Interviewer: We start with a nanobody against the dinitrogenase iron-molybdenum cofactor biosynthesis domain-containing protein from Thermofilum pendens, with each chain numbered sequentially.

The target sequence is MKVLVPAVRVNDSLLLAPSADVCPLYAVYELEKGGFKLVKVVASRGSGSSALREAVESERPDIVIVPEAAEVRELEMLGVGVCRSRELEVEKALRELGGTPP

The starting nanobody is QVQLVESGGGLVQAGGSLRLSCAASGRTSSIRRVGWFRQAPGKERDIVAAITASDGSTYYADSVKGRFTISRDNAKNTVYLQMNSLKPEDTAVYYCNAQYLGRSGRYLLSSWGQGTQVTVSS

Backbone model:
């Protein structure tokens, strides 16, 4: 399962970006039985909502992880799955996703 | 889960018509939205049309407005895309997409069909 995460780097950690549209990075993970693997980190391209669309169209993820309060209208228009997380750290959000059946 | 099966693709001359079908099975009562997307070679997958389960409201991409009509038959759990006045630029693989609510209510999940080829010759 391929997972796209809008992210910001703080020290040695990746944190969920507060907005999926306005973020410096998109992290791409592969979610496997018993774990996850970082595939790549790509710089956000375009401006605003076009950056999210471009990332989704380029990476074709199964799910995008967003903060609980994030707006998801554009993700609905892209037909991609959405998982909302309260976790601050990307890897904790991935463990939450991997531990919760859809 | 929700499973989707597309049908109705084929070869047609410009100006012709096709009707695509998307049959849904599984947790069909949880479906929030069904959409048709298309992808031409070397291009990204773009939305074509969508229908919202709750109120039947529709969306159309500008390139297909007035030519394509999305509709549904709830008794058959099937969504249709009627494509009229077809043009060579409509040539693509057409995919059905369903967004549906996961059991926990925290997830908006997505399922895709296998795709059906539409080829419009000039």
């Amino acid at each position: 399962m391929k997972v796209l995460v809008p992210a910001v780097r703080v020290n040695d950690s990746l944190l969920l970006a507060p907005s999926a549209d306005v973020c410096p990075l998109y992290a791409v993970y592969e979610l496997e039985k018993g774990g996850f693997k970082l595939v790549k980190v790509v710089a956000s391209r375009g401006s605003g909502s076009s950056a999210l669309r471009e990332a989704v169209e380029s990476e074709r993820p199964d799910i995008v992880i967003v903060p609980e309060a994030a707006e998801v209208r554009e993700l609905e228009m892209l037909g991609v799955g959405v998982c909302r997380s309260r976790e601050l750290e990307v890897e904790k959000a991935l463990r939450e996703l991997g531990g919760t059946p859809p | 889960q929700v499973q989707l099966v597309e049908s109705g693709g084929g070869l047609v001359q410009a100006g012709g018509s096709l009707r695509l079908s998307c049959a849904a099975s599984g947790r069909t009562s949880s479906i929030r939205r069904v959409g048709w997307f298309r992808q031409a070679p070397g291009k990204e997958r773009d939305i074509v049309a969508a229908i919202t389960a709750s109120d039947g409201s529709t969306y159309y991409a500008d390139s297909v407005k007035g030519r394509f009509t999305i509709s549904r038959d709830n008794a058959k759990n099937t969504v249709y895309l009627q494509m009229n006045s077809l043009k060579p630029e409509d040539t693509a693989v057409y995919y059905c997409n369903a967004q549906y609510l996961g059991r926990s209510g925290r997830y908006l999940l997505s399922s895709w069909g296998q795709g059906t080829q539409v080829t419009v010759s000039s």

How does it sit?

Designer: Binder framework residues F37 and I47, with Y59 of CDR2, cover M77 on a target helix. CDR3 follows the adjoining loop and strand, hydrogen-bonding to the backbone of target G79, V80 and V82, while its Y107 rests against target C83, L97 and T100. All structures and binding effects here are computed, not measured. Each design is compared with the reference, the best so far.

Interviewer: What happens with R33->L and S110->T?

Designer: The pair is predicted to be deleterious. In the reference, R33 of CDR1 hydrogen-bonds to the backbone of target E76, and S110 of CDR3 to that of target G79. Leucine cannot make such a bond and threonine adds bulk, but with no reliable pose, neither can be singled out.

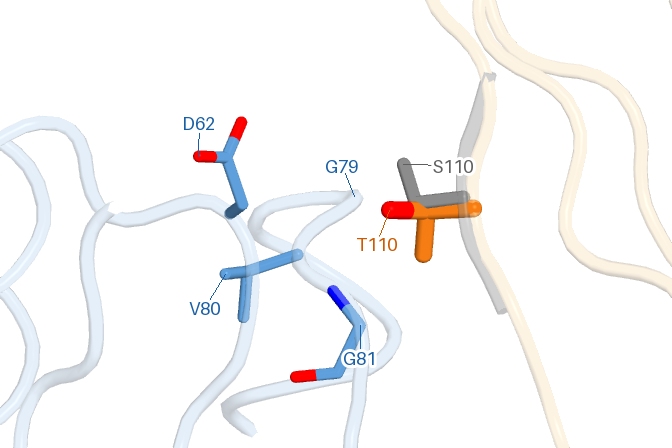
S110->T overlaid near target D62, G79, V80 and G81, with the old side chain gray, the new one orange and the target blue. Only one of the repeated predictions is pictured each time, with dashes for its possible hydrogen bonds; a bond that most other predictions lack is treated as absent in the text.

Interviewer: And R103->I, in CDR3?

Designer: It is predicted to be beneficial and becomes the reference. Arginine only grazes P102 at the target's tail, whereas I103 forms a backbone-to-backbone hydrogen bond with it. Binder R33 also gains a salt bridge to target E76, and Y107 a bond to the backbone of target L97. A shorter, branched residue may help the loop settle.

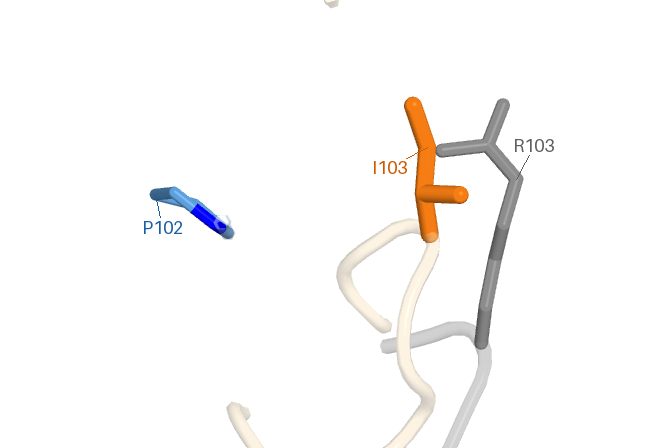
R103->I beside target P102.

Interviewer: How about S104->T with Y107->R?

Designer: The prediction is neutral, so the reference stays. The binder adopts another pose, however: position 104 loses its bond to the backbone of target P101, and R107 leaves tyrosine's largely nonpolar patch to brush target V22. This says little about whether arginine suits the original site.

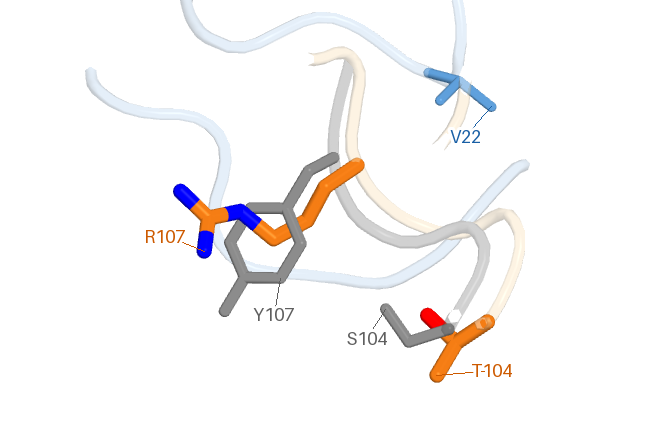
Y107->R and S104->T, overlaid near target V22.

Interviewer: What does L108->E do?

Designer: That CDR3 substitution is predicted to be deleterious. The backbone bond to target V82 survives, but binder I103 and Y107 lose their contacts with target P102, and Y107 its bond to target L97. The charge may unsettle the surrounding loop.

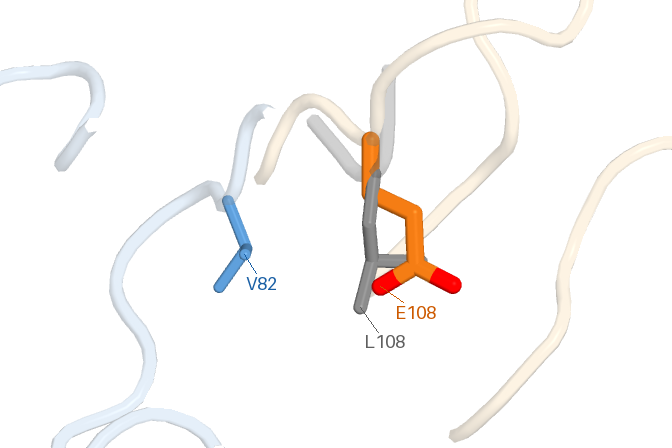
L108->E beside target V82.

Interviewer: Suppose S104->T comes with Y107->F?

Designer: Together they are predicted to be strongly deleterious, and no dependable pose emerges. Phenylalanine lacks the hydroxyl that probably bonds to the backbone of target L97, while threonine may disturb serine's bond to target P101. Their effects cannot be separated here.

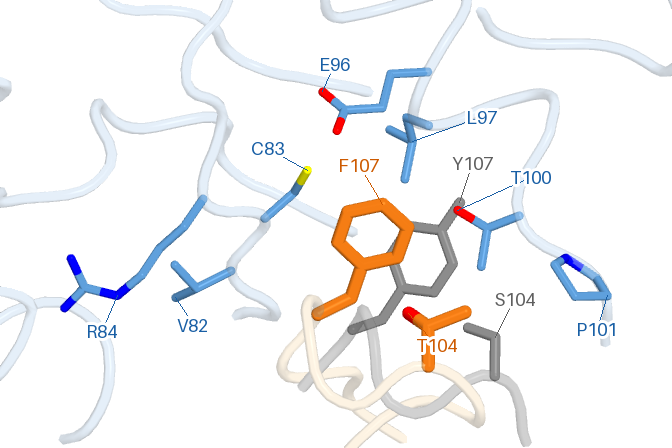
Y107->F and S104->T near target C83, L97, T100 and P101.

Interviewer: What about S110->L?

Designer: It is predicted to be deleterious. Serine bonds to the backbone of target G79 and nestles against V80. Leucine ends up on target V10 in a different pose, suggesting that the original spot suits a small polar side chain.

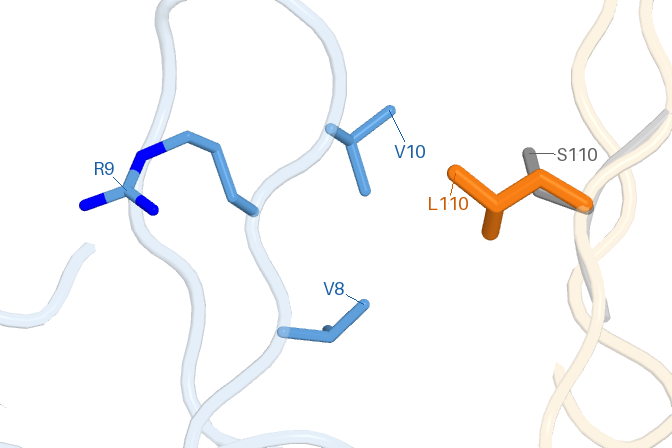
S110->L, overlaid near target V8, R9 and V10.

Interviewer: And Q99->L with I103->T?

Designer: This design is predicted to be beneficial, and both CDR3 substitutions enter the reference. Position 99 trades a bond to the backbone of target V80 for packing against target E76 and G79. T103 keeps the backbone bond to target P102 and adds another through its hydroxyl. Either gain might offset the loss of binder R33's salt bridge.

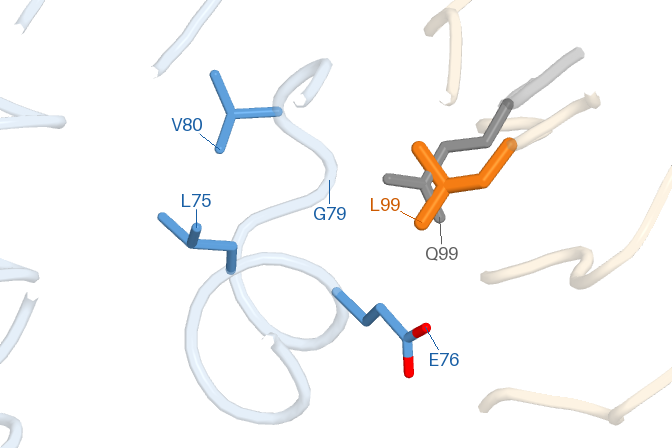
Q99->L among target L75, E76, G79 and V80.

Interviewer: Where do R33->Q and G102->Y lead?

Designer: To a strongly deleterious prediction, without a trustworthy pose. Binder R33 only skims target E76 and M77, and binder G102 skims target P102, so lost contacts explain little. Removing a charge could matter, as could replacing a flexible CDR3 glycine with a bulky ring.

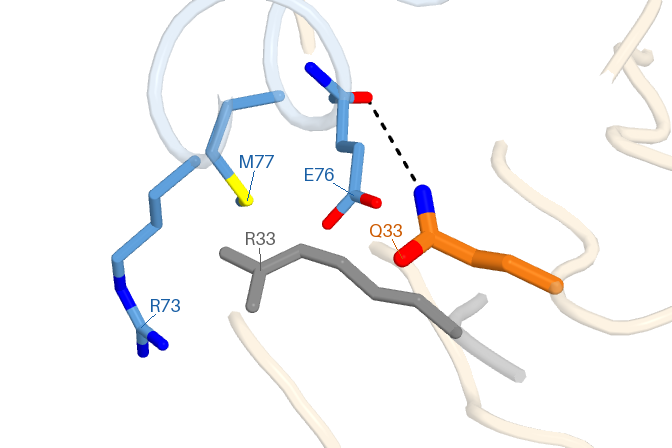
R33->Q near target R73, E76 and M77.

Interviewer: What does S104->T do alone?

Designer: Alone, it is predicted to be deleterious. Serine lightly touches target T100, P101 and P102, while threonine reaches only T100, and neighboring binder T103 loses one bond to target P102. The extra methyl may nudge the loop away from the tail.

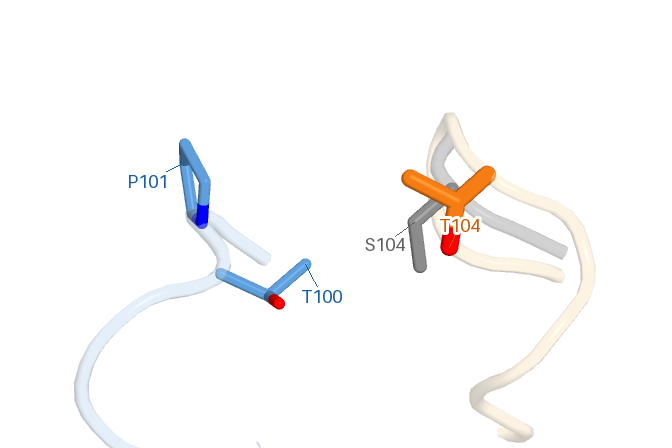
S104->T beside target T100 and P101.

Interviewer: How does Y107->F fare with L108->Y?

Designer: The combination is predicted to be strongly deleterious. F107 retains most of tyrosine's packing but loses target P102 and the bonds to the backbone of target L97 and T100. Y108 still pairs with target V82, but binder R106 loses a bond to target R84 and its salt bridge to target E96. The disturbance could come from either ring.

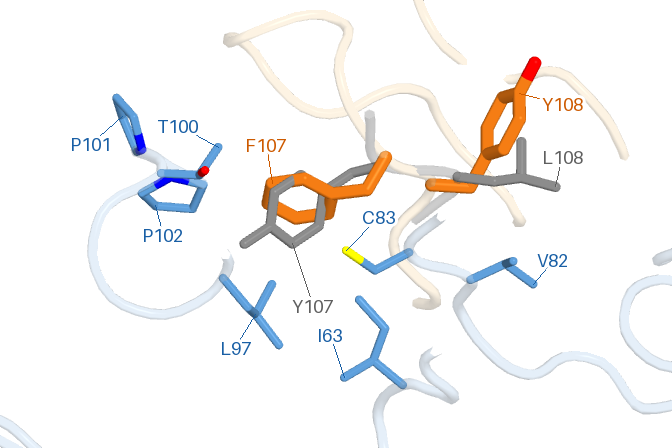
Y107->F and L108->Y among target I63, V82, C83, L97, T100 and P102.

Interviewer: And R33->L with L108->E?

Designer: These too are predicted to be strongly deleterious, with no convincing pose. The reference has only a light R33 contact with target E76 and M77, and a backbone bond from L108 to target V82. Both substitutions make the binder more negative, perhaps unhelpfully so near target E76.

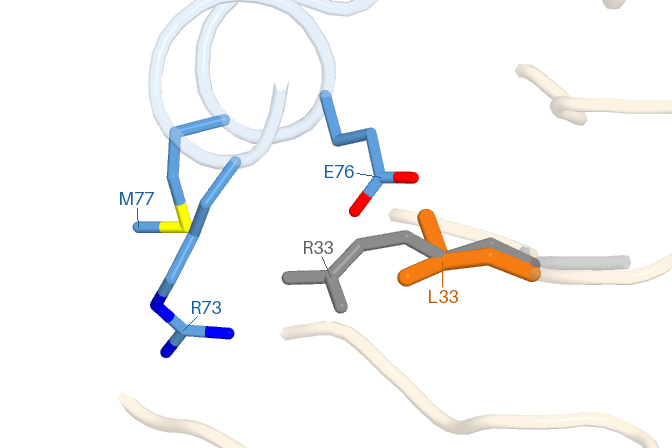
R33->L overlaid near target R73, E76 and M77.

Interviewer: What about R106->S, in CDR3?

Designer: The predicted effect is deleterious. Although it lies near the like charge of target R86, arginine bonds to the backbone of target R84 and forms a salt bridge with target E96. Serine hardly reaches R84, and binder Y107 loses contacts too. Arginine's length and charge seem to anchor this stretch.

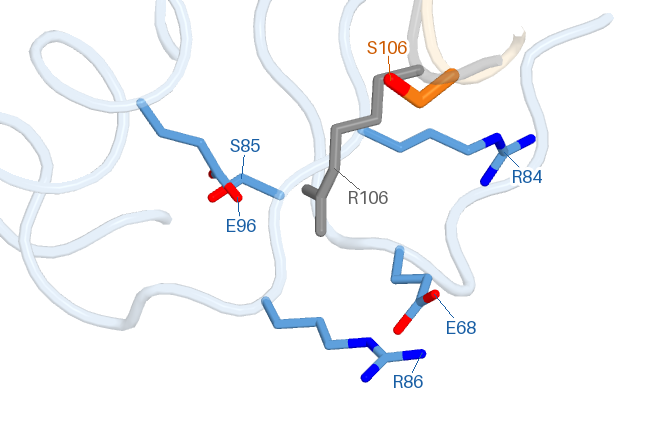
R106->S among target E68, R84, S85, R86 and E96.

Interviewer: And D55->S, in CDR2?

Designer: It is predicted to be deleterious. Neither residue makes steady contact with the target, and binder R33 even gains a bond to the backbone of target E76. The contacts do not explain this result.

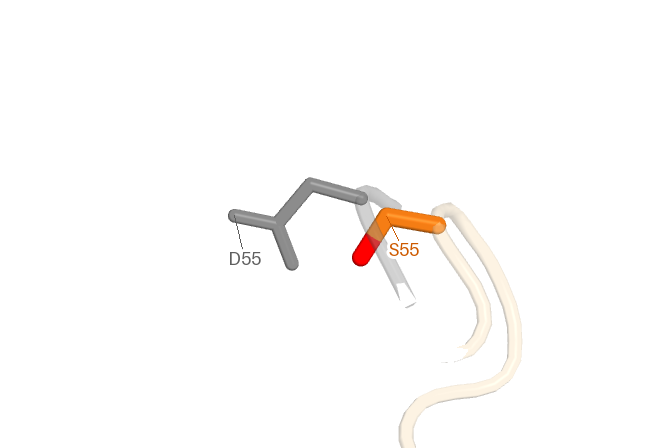
D55->S, with no target residue close enough to draw.

Interviewer: What comes of L109->S and S110->G?

Designer: A strongly deleterious effect is predicted, and the pose changes. Binder L109 packs against target P102 in the reference, but S109 merely brushes target R9 and V10. G110 has no steady contact, and no hydroxyl for target G79. The pair plausibly removes a nonpolar support and a polar anchor at once.

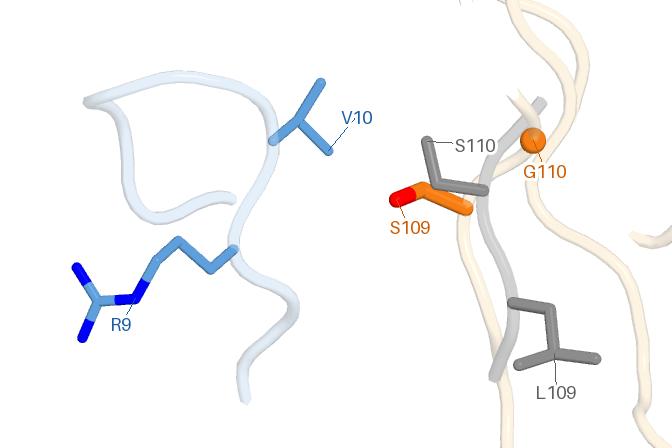
L109->S and S110->G, overlaid near target R9 and V10.

Interviewer: How about S104->G with L108->E?

Designer: That design is predicted to be deleterious. Glycine gives up serine's light contacts with the tail, while E108 keeps the backbone bond to target V82. Binder Y107 swaps its bond to target L97 for one to P101 and slips off P102, and S110 loses its bond to target G79. The loop is disturbed much as with L108->E alone.

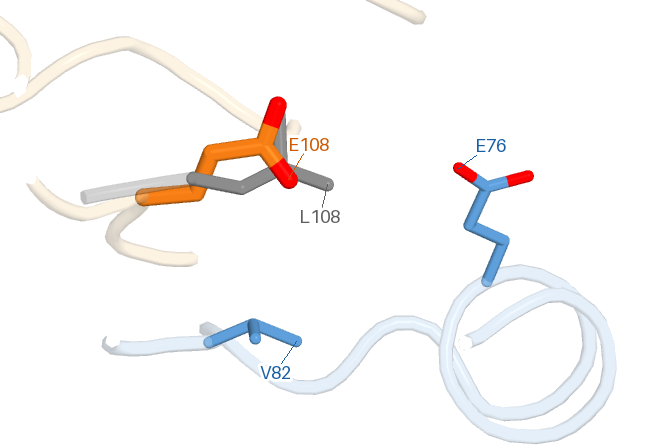
L108->E near target E76 and V82.

Interviewer: And Y59->T with N97->K?

Designer: They are predicted to be strongly deleterious, leaving no reliable pose. Binder Y59 covers target M77, and N97, in CDR3, bonds to the backbone of target G79. Threonine may be too short for the first role, or lysine too long and charged for the second.

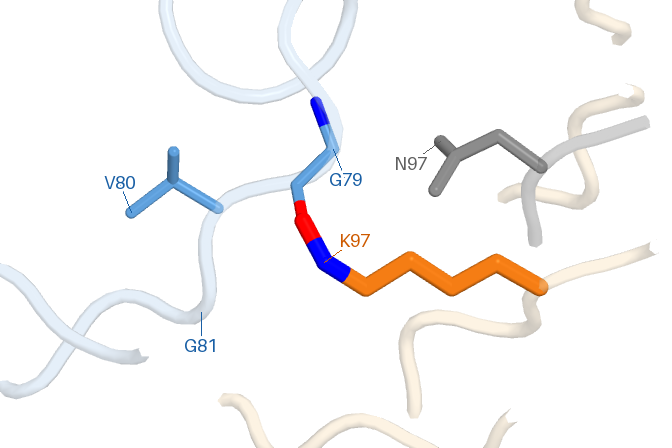
N97->K beside target G79, V80 and G81.

Interviewer: What about L109->I with S110->A?

Designer: Though chemically modest, the pair is predicted to be strongly deleterious. I109 still packs against target P102, but A110 cannot bond to target G79 as serine does. Binder F37, T103 and Y107 also lose contacts. The missing hydroxyl is a likely cause, though isoleucine's branching may contribute.

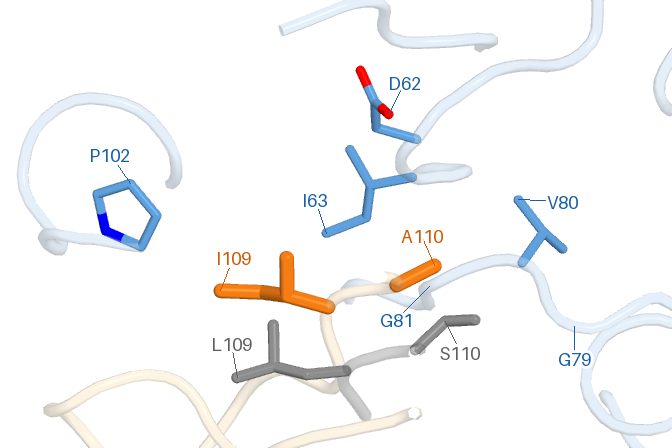
S110->A and L109->I near target I63, G79, V80, G81 and P102.

Interviewer: And Y107->M with L108->T?

Designer: The pair is predicted to be beneficial and joins the reference. Methionine gives up tyrosine's hydrogen bonds and its contact with target L97, yet packs against target I63, C83, T100 and P102. T108 keeps the backbone bond to target V82, and binder T103 gains packing on P102. Those tyrosine bonds are therefore dispensable in this design. Methionine's flexibility or threonine's liking for strands could explain the gain.

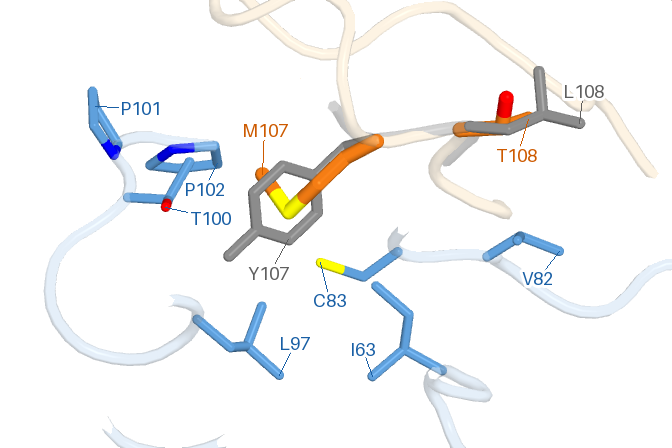
Y107->M and L108->T among target I63, V82, C83, L97, T100 and P102.

Interviewer: What happens with R32->K and T108->E?

Designer: The outcome is predicted to be strongly deleterious. Position 32, in CDR1, has no steady target contact either way. E108 forms a salt bridge with target R84, but in a different pose, with its backbone paired to R84 instead of V82. An attractive new contact need not compensate for a displaced interface.

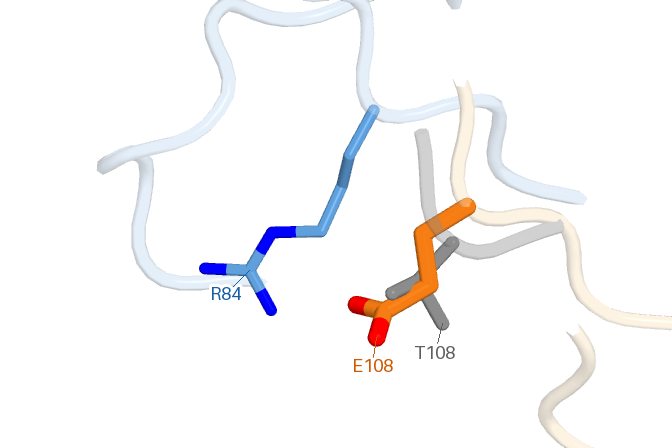
T108->E, overlaid near target R84.

Interviewer: Which design is best overall?

Designer: The one carrying Q99->L, R103->T, Y107->M and L108->T. Its modelled interface is confident, and it is predicted to be far better than the start.

Its sequence is QVQLVESGGGLVQAGGSLRLSCAASGRTSSIRRVGWFRQAPGKERDIVAAITASDGSTYYADSVKGRFTISRDNAKNTVYLQMNSLKPEDTAVYYCNALYLGTSGRMTLSSWGQGTQVTVSS

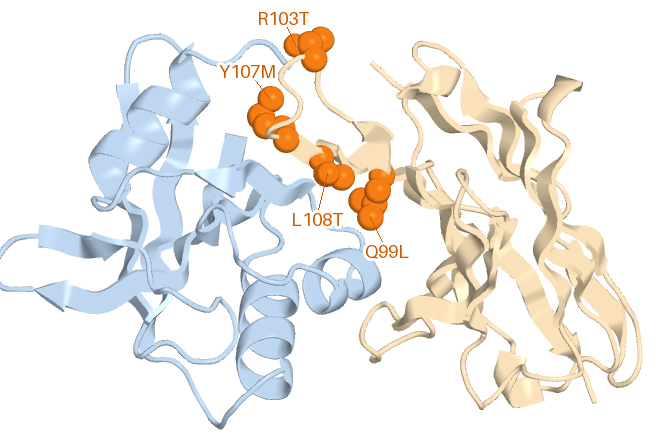
The final complex, with the target pale blue, the binder pale orange and the side chains that differ from the start as orange spheres.

Interviewer: So what does this target want from a binder?

Designer: The predictions favor nonpolar cover for target M77 and L78, supplied by binder F37, I47 and Y59, and a CDR3 that satisfies the target's exposed backbone. That means short polar side chains, N97 and S110, at target G79, with binder L99 and W112 packing alongside and the backbone of position 108 paired with target V82.

At the target's tail, they favor threonine at binder 103 for hydrogen bonding, leucine at 109, and a flexible nonpolar methionine at 107, together with threonine at 108. Binder R106 is worth keeping for its reach and charge: in the best design it pairs with the backbone of target R84 and forms a salt bridge with target E68.

They disfavor glutamate at binder 108 and replacing S110, S104 or D55. Phenylalanine at 107 and replacements of R33 also merit caution, although they appear only alongside other substitutions.